The binder covers a patch of its target built from several strands, the loops beside them and a stretch of helix. The surface mixes hydrophobic side chains, including a loop tryptophan, with charged groups and backbone available for hydrogen bonding. The target is a DUF1801 domain-containing protein from an uncultured Litoreibacter species, and the binder is a nanobody.

Target sequence: MLDMTLTTLPAVFDDMPEAEAATLLEARDLIYAEAARLGVGPLEETLKWGQPSVVPPKKSGTTIRLGLLGGKAALFVHCQTTIIDQARELFGGVAEFSGNRALVLGGDPRATTHVICAALTYYQKR

Starting nanobody: QVQLQESGGGLVQAGGSLRLSCTTSGLTLSKYYLSWFRQAPGEEREFVGAITVLVDKTDYADSVKGRFTISRDNAKNTFYLQMNSLKTEDTAVYYCAARLYYILSDSEDDYYWGQGTQVTVSS

The predicted pose of the binder on its target:
């Protein structure tokens, strides 16, 4: 059985509907692009409590989980952050959020970029 | 149609051991986060432990670490909870549950659940 840290997240998503898998892969690519732009790294891909995760350095940011929520591609952030509450204030009319943890993908891509950047830099001083 | 069924519950004296089994049908174990939960009367259901089969990684609640062990038998579509050094506070209905590991979840609605098996630990 392959270690998830040695197997890319694309292989993890093989069993889900093709459209949702493609959406998650696009989100994963955006996480890496934004991390490069922000100078955040290295990123670790792993399973946290059984859930696919991208983990930035602890001094930089907080974990982003990727998967399905109610059958739709989504990102999860840590429940104690303010990321989703703040993103909802900015993008609630053009993107779907759930509770204080989730952005449902497929809406306005500016919401996705906002949540990703906020998670990657959550602990940084700017 | 995914089904889970617990077995192996019963009455045991404190300090004793008991092994629970969860027999599954309609799922491929390697795609799942396989879990045990328990619920005492008047309490919320609480997490006991789990195994992510794909990477063979276990997680346990602090209250059971070192005493409980989760294992699986893929050929029998079964996973187990070995409970050692049992205490009266381990008395509960024990449930097995399964979730696809790529499902984002803090909700019981994303798990398939067994019916529960009673474990009673007497002093």

All structures here are computed, and every verdict on binding is a prediction from a modeled interface, not a measurement. Residues are numbered sequentially along each chain, not by an antibody scheme. Each trial alters the best design so far, called the reference.

## Trial 1: positions 102 and 104

With leucine in place of Tyr102 and valine in place of Leu104, the nanobody ranks far lower than the starting design. Both original residues lie in CDR3, the third binding loop, and form backbone hydrogen bonds with the target's Leu68. Tyr102 also rests against target Asp15 and Met16, while Leu104 contacts target residues Arg65 through Leu68, Ala74 and Phe76.

The variant cannot be placed reliably on the target. Smaller side chains may fill these sites poorly, but the two effects cannot be separated.

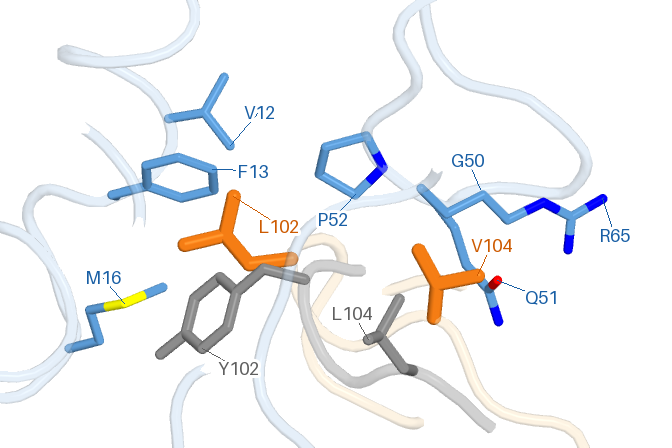
Leucine in place of Tyr102 and valine in place of Leu104, overlaid on the reference pose, with old side chains gray, new ones orange and target residues, including Met16 and Arg65, blue. The close-ups each come from a single predicted structure, whose polar contacts are dashed; only those that persist from model to model count as bonds in the text.

## Trial 2: positions 33 and 102

Glutamate in place of Tyr33 and arginine in place of Tyr102 have a strongly negative predicted effect. In the reference, Tyr33 of CDR1 lies against the target's Trp49 and Gly50. The variant has no dependable pose, perhaps because two packing rings give way to charges that are costly to bury.

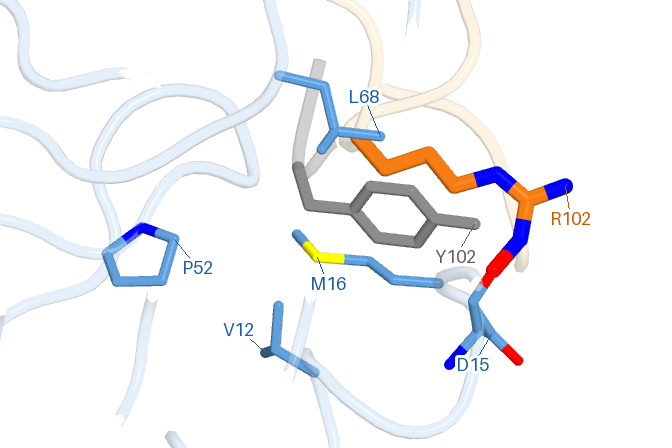
Arginine in place of Tyr102, near target Asp15, Met16 and Leu68.

## Trial 3: position 59

Isoleucine in place of Asp59 makes predicted affinity much lower. This CDR2 aspartate touches the target's Trp49, and without it the binding arrangement is uncertain. A hydrophobic side chain might seem a natural neighbor for tryptophan, so that contact alone does not explain the loss.

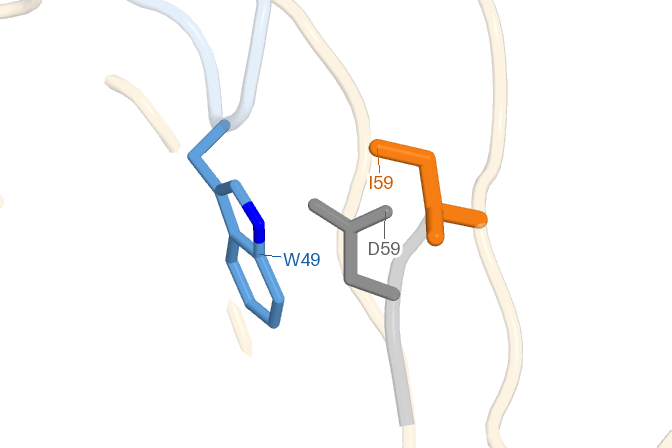
Isoleucine in place of Asp59, beside target Trp49.

## Trial 4: positions 55 and 104

A design with isoleucine in place of Val55 and aspartate in place of Leu104 ranks lower. Val55, in CDR2, originally meets the target's Met4 and Leu47, but the variant yields no trustworthy contacts. Aspartate is the likelier culprit, since it brings a charge to the site lined by target Leu68, Ala74 and Phe76.

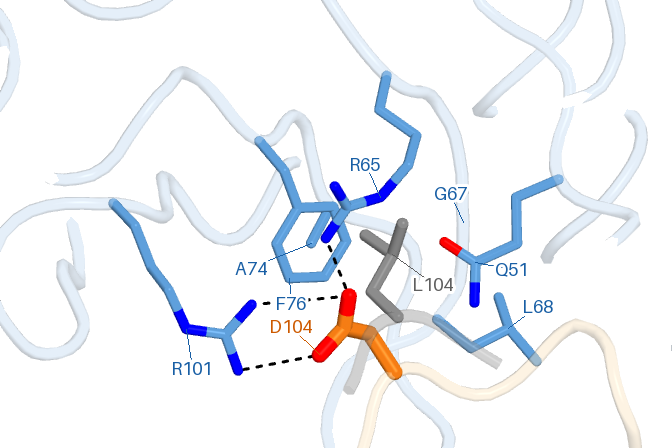
Aspartate in place of Leu104, among target Arg65, Leu68, Ala74 and Phe76.

## Trial 5: positions 99 and 101

Glutamate in place of Arg99, together with leucine in place of Tyr101, gives far lower predicted affinity. In the reference CDR3, Arg99 hydrogen-bonds to the backbone of target Trp49, and Tyr101 sits against target Val12 and Pro52.

No convincing complex emerges. Glutamate cannot donate a hydrogen bond as arginine does, which may matter, though this trial does not isolate either change.

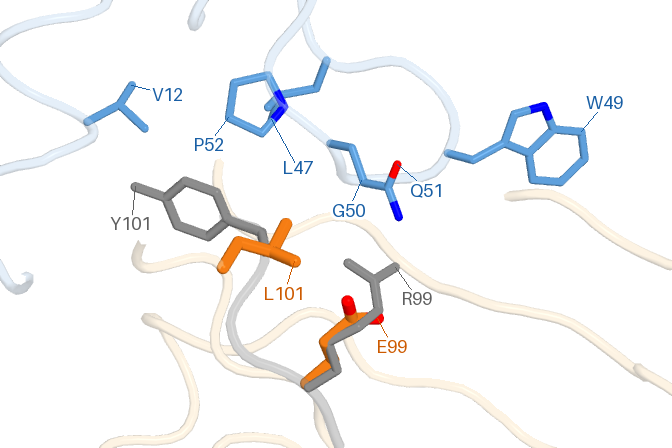
Glutamate in place of Arg99 and leucine in place of Tyr101, overlaid on the reference pose near target Val12, Trp49 and Pro52.

## Trial 6: positions 102 and 105

With glycine in place of Tyr102 and histidine in place of Ser105, the predicted effect is strongly negative. The backbone of Ser105 originally hydrogen-bonds to the target's Gln51, and the variant's placement is unresolved. Glycine removes the tyrosine ring and may loosen CDR3, while histidine's bulk could also contribute.

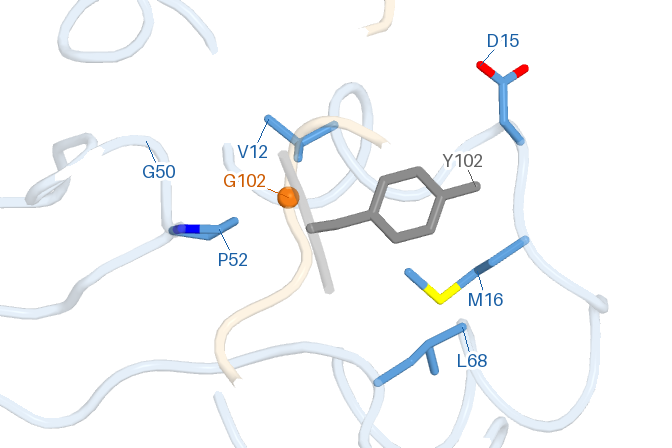
Glycine in place of Tyr102, overlaid on the reference pose near target Asp15, Met16 and Leu68.

## Trial 7: positions 54 and 101

Given isoleucine in place of Leu54 and phenylalanine in place of Tyr101, the design ranks higher and replaces the starting nanobody as the reference. Leu54 in CDR2 has no consistent partner, whereas isoleucine reaches the target's Val12. Phenylalanine keeps tyrosine's contacts with target Val12 and Pro52 while shedding the hydroxyl. Either change could suit this nonpolar spot.

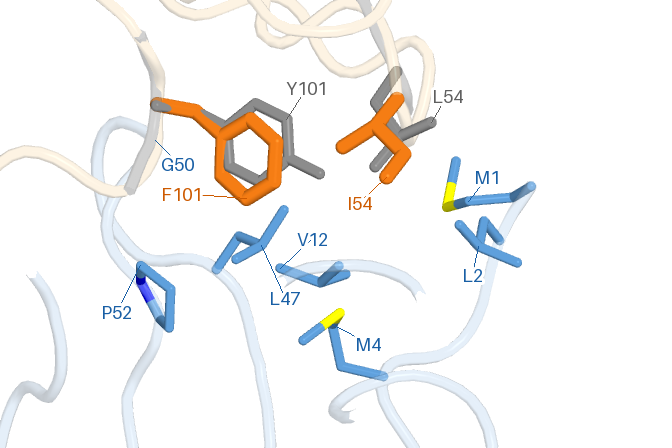
Isoleucine in place of Leu54 and phenylalanine in place of Tyr101, around target Val12, Leu47 and Pro52.

## Trial 8: position 101

Leucine in place of Phe101 gives higher predicted affinity and is carried forward. The side chain still touches target Val12 but trades Pro52 for Gly50, and the binder's Lys31 gains a hydrogen bond to the backbone of target Ala11.

Position 101 apparently needs no ring. That points to glutamate as the problem in trial 5, although position 54 also differs between those designs.

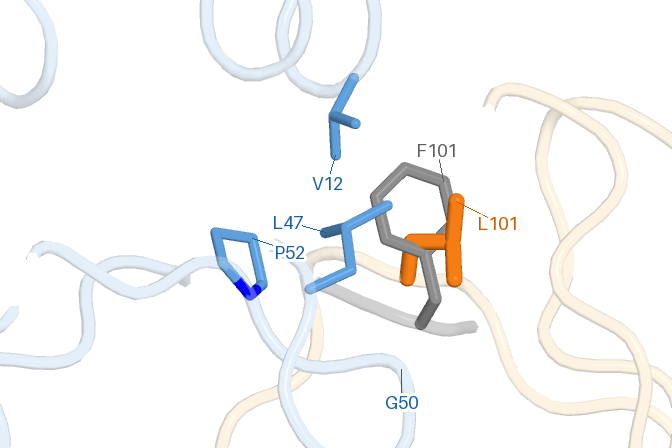
Leucine in place of Phe101, with target Val12, Leu47, Gly50 and Pro52.

## Trial 9: positions 102 and 105

Methionine in place of Tyr102 and asparagine in place of Ser105 leave the design ranked far lower. In this reference, Tyr102 nestles among target Val12, Phe13, Met16 and Leu68, while Ser105 only grazes target Gln51. The variant finds no reliable pose. A flexible methionine may be a poor substitute for a flat ring, though asparagine could share the blame.

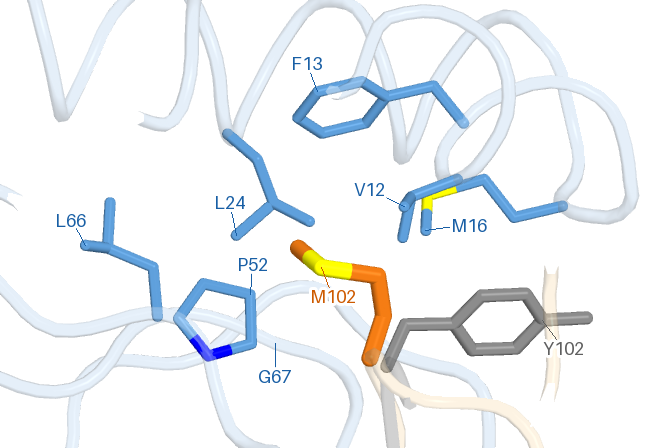
Methionine in place of Tyr102, near target Val12, Phe13 and Met16.

## Trial 10: position 33

Asparagine in place of Tyr33 has a large negative predicted effect. Tyrosine covers the target's Trp49 and Gly50, and with asparagine the complex can no longer be modeled with confidence. A short polar side chain probably cannot supply the broad surface that this target loop favors.

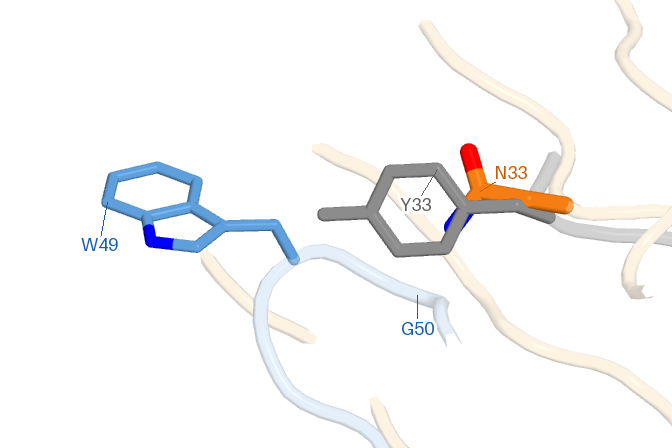
Asparagine in place of Tyr33, beside target Trp49 and Gly50.

## Trial 11: positions 33 and 105

With phenylalanine in place of Tyr33 and aspartate in place of Ser105, predicted affinity is higher, and both changes enter the reference. Phenylalanine retains the packing against target Trp49 and Gly50, suggesting that the ring matters more than the hydroxyl. Where serine only brushes target Gln51, aspartate contacts target Leu69 and hydrogen-bonds to the backbone of Gly70.

Elsewhere in the binder, Arg99 gains a hydrogen bond to the backbone of target Gly50. Ile103 bonds to target Gln51 through its own backbone, Leu104 packs against the same glutamine, and Asp59 loses contact with target Trp49. The added bonds may explain the gain, but neither change is tested alone.

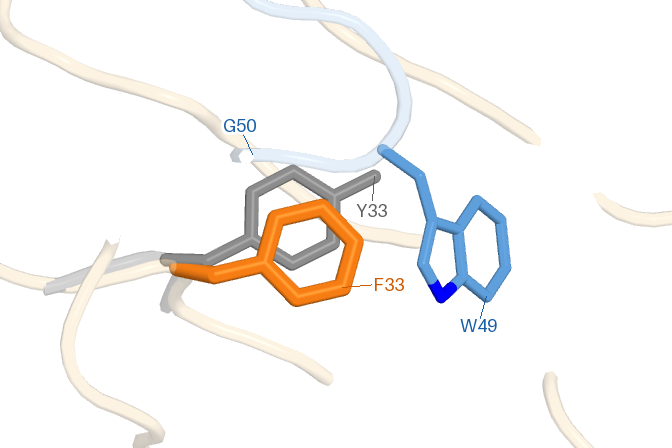
Phenylalanine in place of Tyr33, beside target Trp49 and Gly50.

## Trial 12: positions 31 and 99

The variant with tyrosine in place of Lys31 and serine in place of Arg99 ranks far lower. Both original side chains hydrogen-bond to target backbone: Lys31, from CDR1, at Ala11, and Arg99 at Trp49 and Gly50. The new pose is too uncertain to interpret, but serine is probably too short to reach arginine's partners, and losing the lysine may add to the cost.

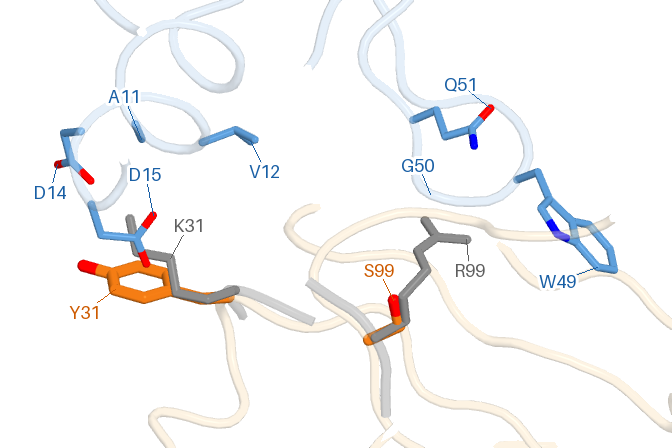
Tyrosine in place of Lys31 and serine in place of Arg99, overlaid on the reference pose near target Ala11, Trp49 and Gly50.

## Trial 13: position 105

For glutamate in place of Asp105, the predicted effect is negative. Glutamate gives up the contacts with target Leu69 and Gly70 and only skims Gln51 and Phe76. The binder's Arg99 loses its bond to target Gly50, and Leu104 exchanges target Gln51 for Arg65. Since the charge is unchanged, aspartate's shorter reach seems to be what fits.

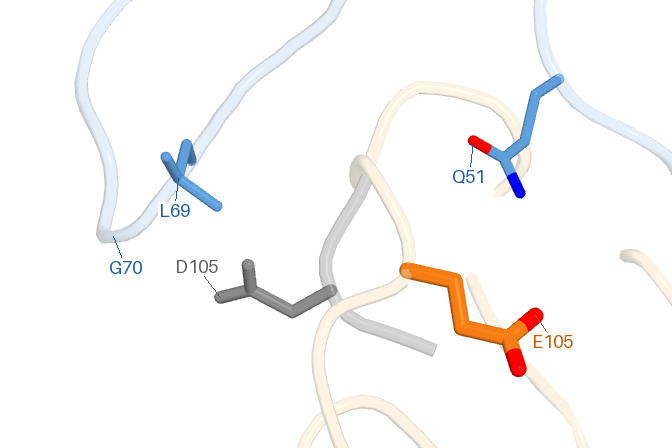
Glutamate in place of Asp105, with target Gln51, Leu69 and Gly70.

## Trial 14: positions 104 and 106

Isoleucine in place of Leu104 and histidine in place of Asp106 make predicted affinity much lower. Isoleucine picks up target Arg65 but loses Ala74 and Leu68, including the backbone pairing with Leu68. Histidine hydrogen-bonds to target Gln51, whereas aspartate bonds to Trp49.

The binder's Asp59 regains target Trp49, but the hydrogen bonds acquired in trial 11 disappear. Isoleucine branches closer to the backbone than leucine and may unseat CDR3, although histidine could also shift the loop.

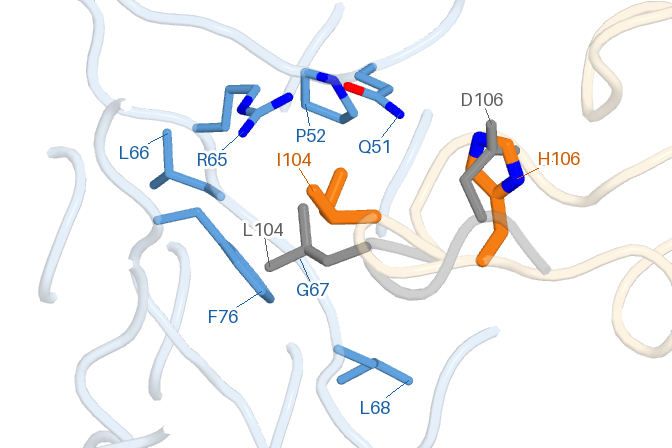
Isoleucine in place of Leu104 and histidine in place of Asp106, near target Gln51, Arg65, Leu68 and Phe76.

## Trial 15: positions 54 and 100

Phenylalanine in place of Ile54 and lysine in place of Leu100 have a positive predicted effect, and both are kept. In the reference, Ile54 makes only glancing contact with target Ala11, Val12 and Leu47. The larger ring packs against these and Thr8 as well. The binder's Leu101 gains target Leu47, and Tyr102 trades target Val12 for Asp15.

Position 100 in CDR3 scarcely reaches target Asp15 with either side chain, so phenylalanine is the more plausible, though unproven, source of the gain.

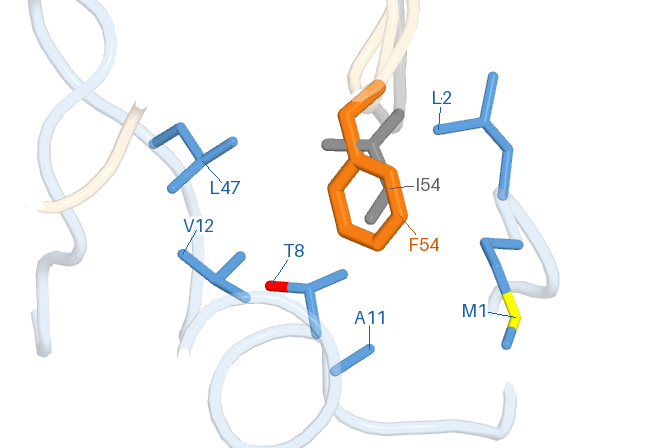
Phenylalanine in place of Ile54, with target Thr8, Ala11, Val12 and Leu47.

## What the predictions favor

The design from trial 15 is the best overall and ranks far higher than the start, with a confidently modeled interface. Its new residues are Phe33, Phe54, Lys100, Leu101 and Asp105.

Final nanobody: QVQLQESGGGLVQAGGSLRLSCTTSGLTLSKYFLSWFRQAPGEEREFVGAITVFVDKTDYADSVKGRFTISRDNAKNTFYLQMNSLKTEDTAVYYCAARKLYILDDSEDDYYWGQGTQVTVSS

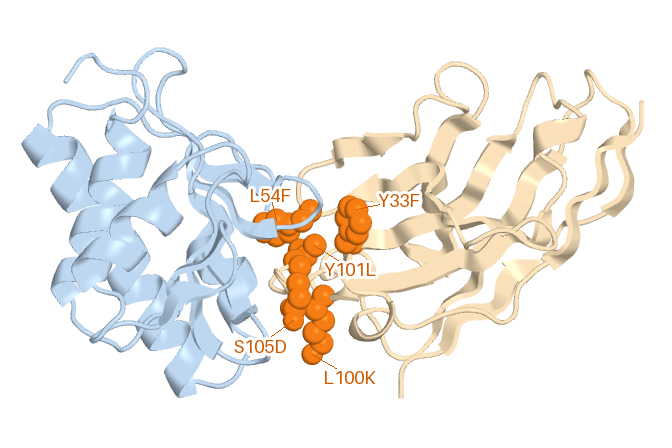
The final complex, with the target pale blue, the binder pale orange and side chains that differ from the start as orange spheres.

The predictions favor a CDR3 that pairs its backbone with target Leu68, with tyrosine at binder position 102 and leucine at 104. Around the target's Trp49 and Gly50, they favor an aromatic ring at binder position 33, aspartate at 59 and arginine at 99. Near target Val12 and Leu47, hydrophobic packing fares best, from phenylalanine at binder position 54 and leucine at 101. At binder position 105, a short aspartate reaches the backbone of target Gly70.

Single changes to the binder argue against asparagine at 33, isoleucine at 59 and glutamate at 105. Every replacement of Arg99, Tyr102 or Leu104 also ranks lower, though always alongside a second change. The modeled route to a better binder is to preserve these anchors while adding packing and hydrogen bonds around them.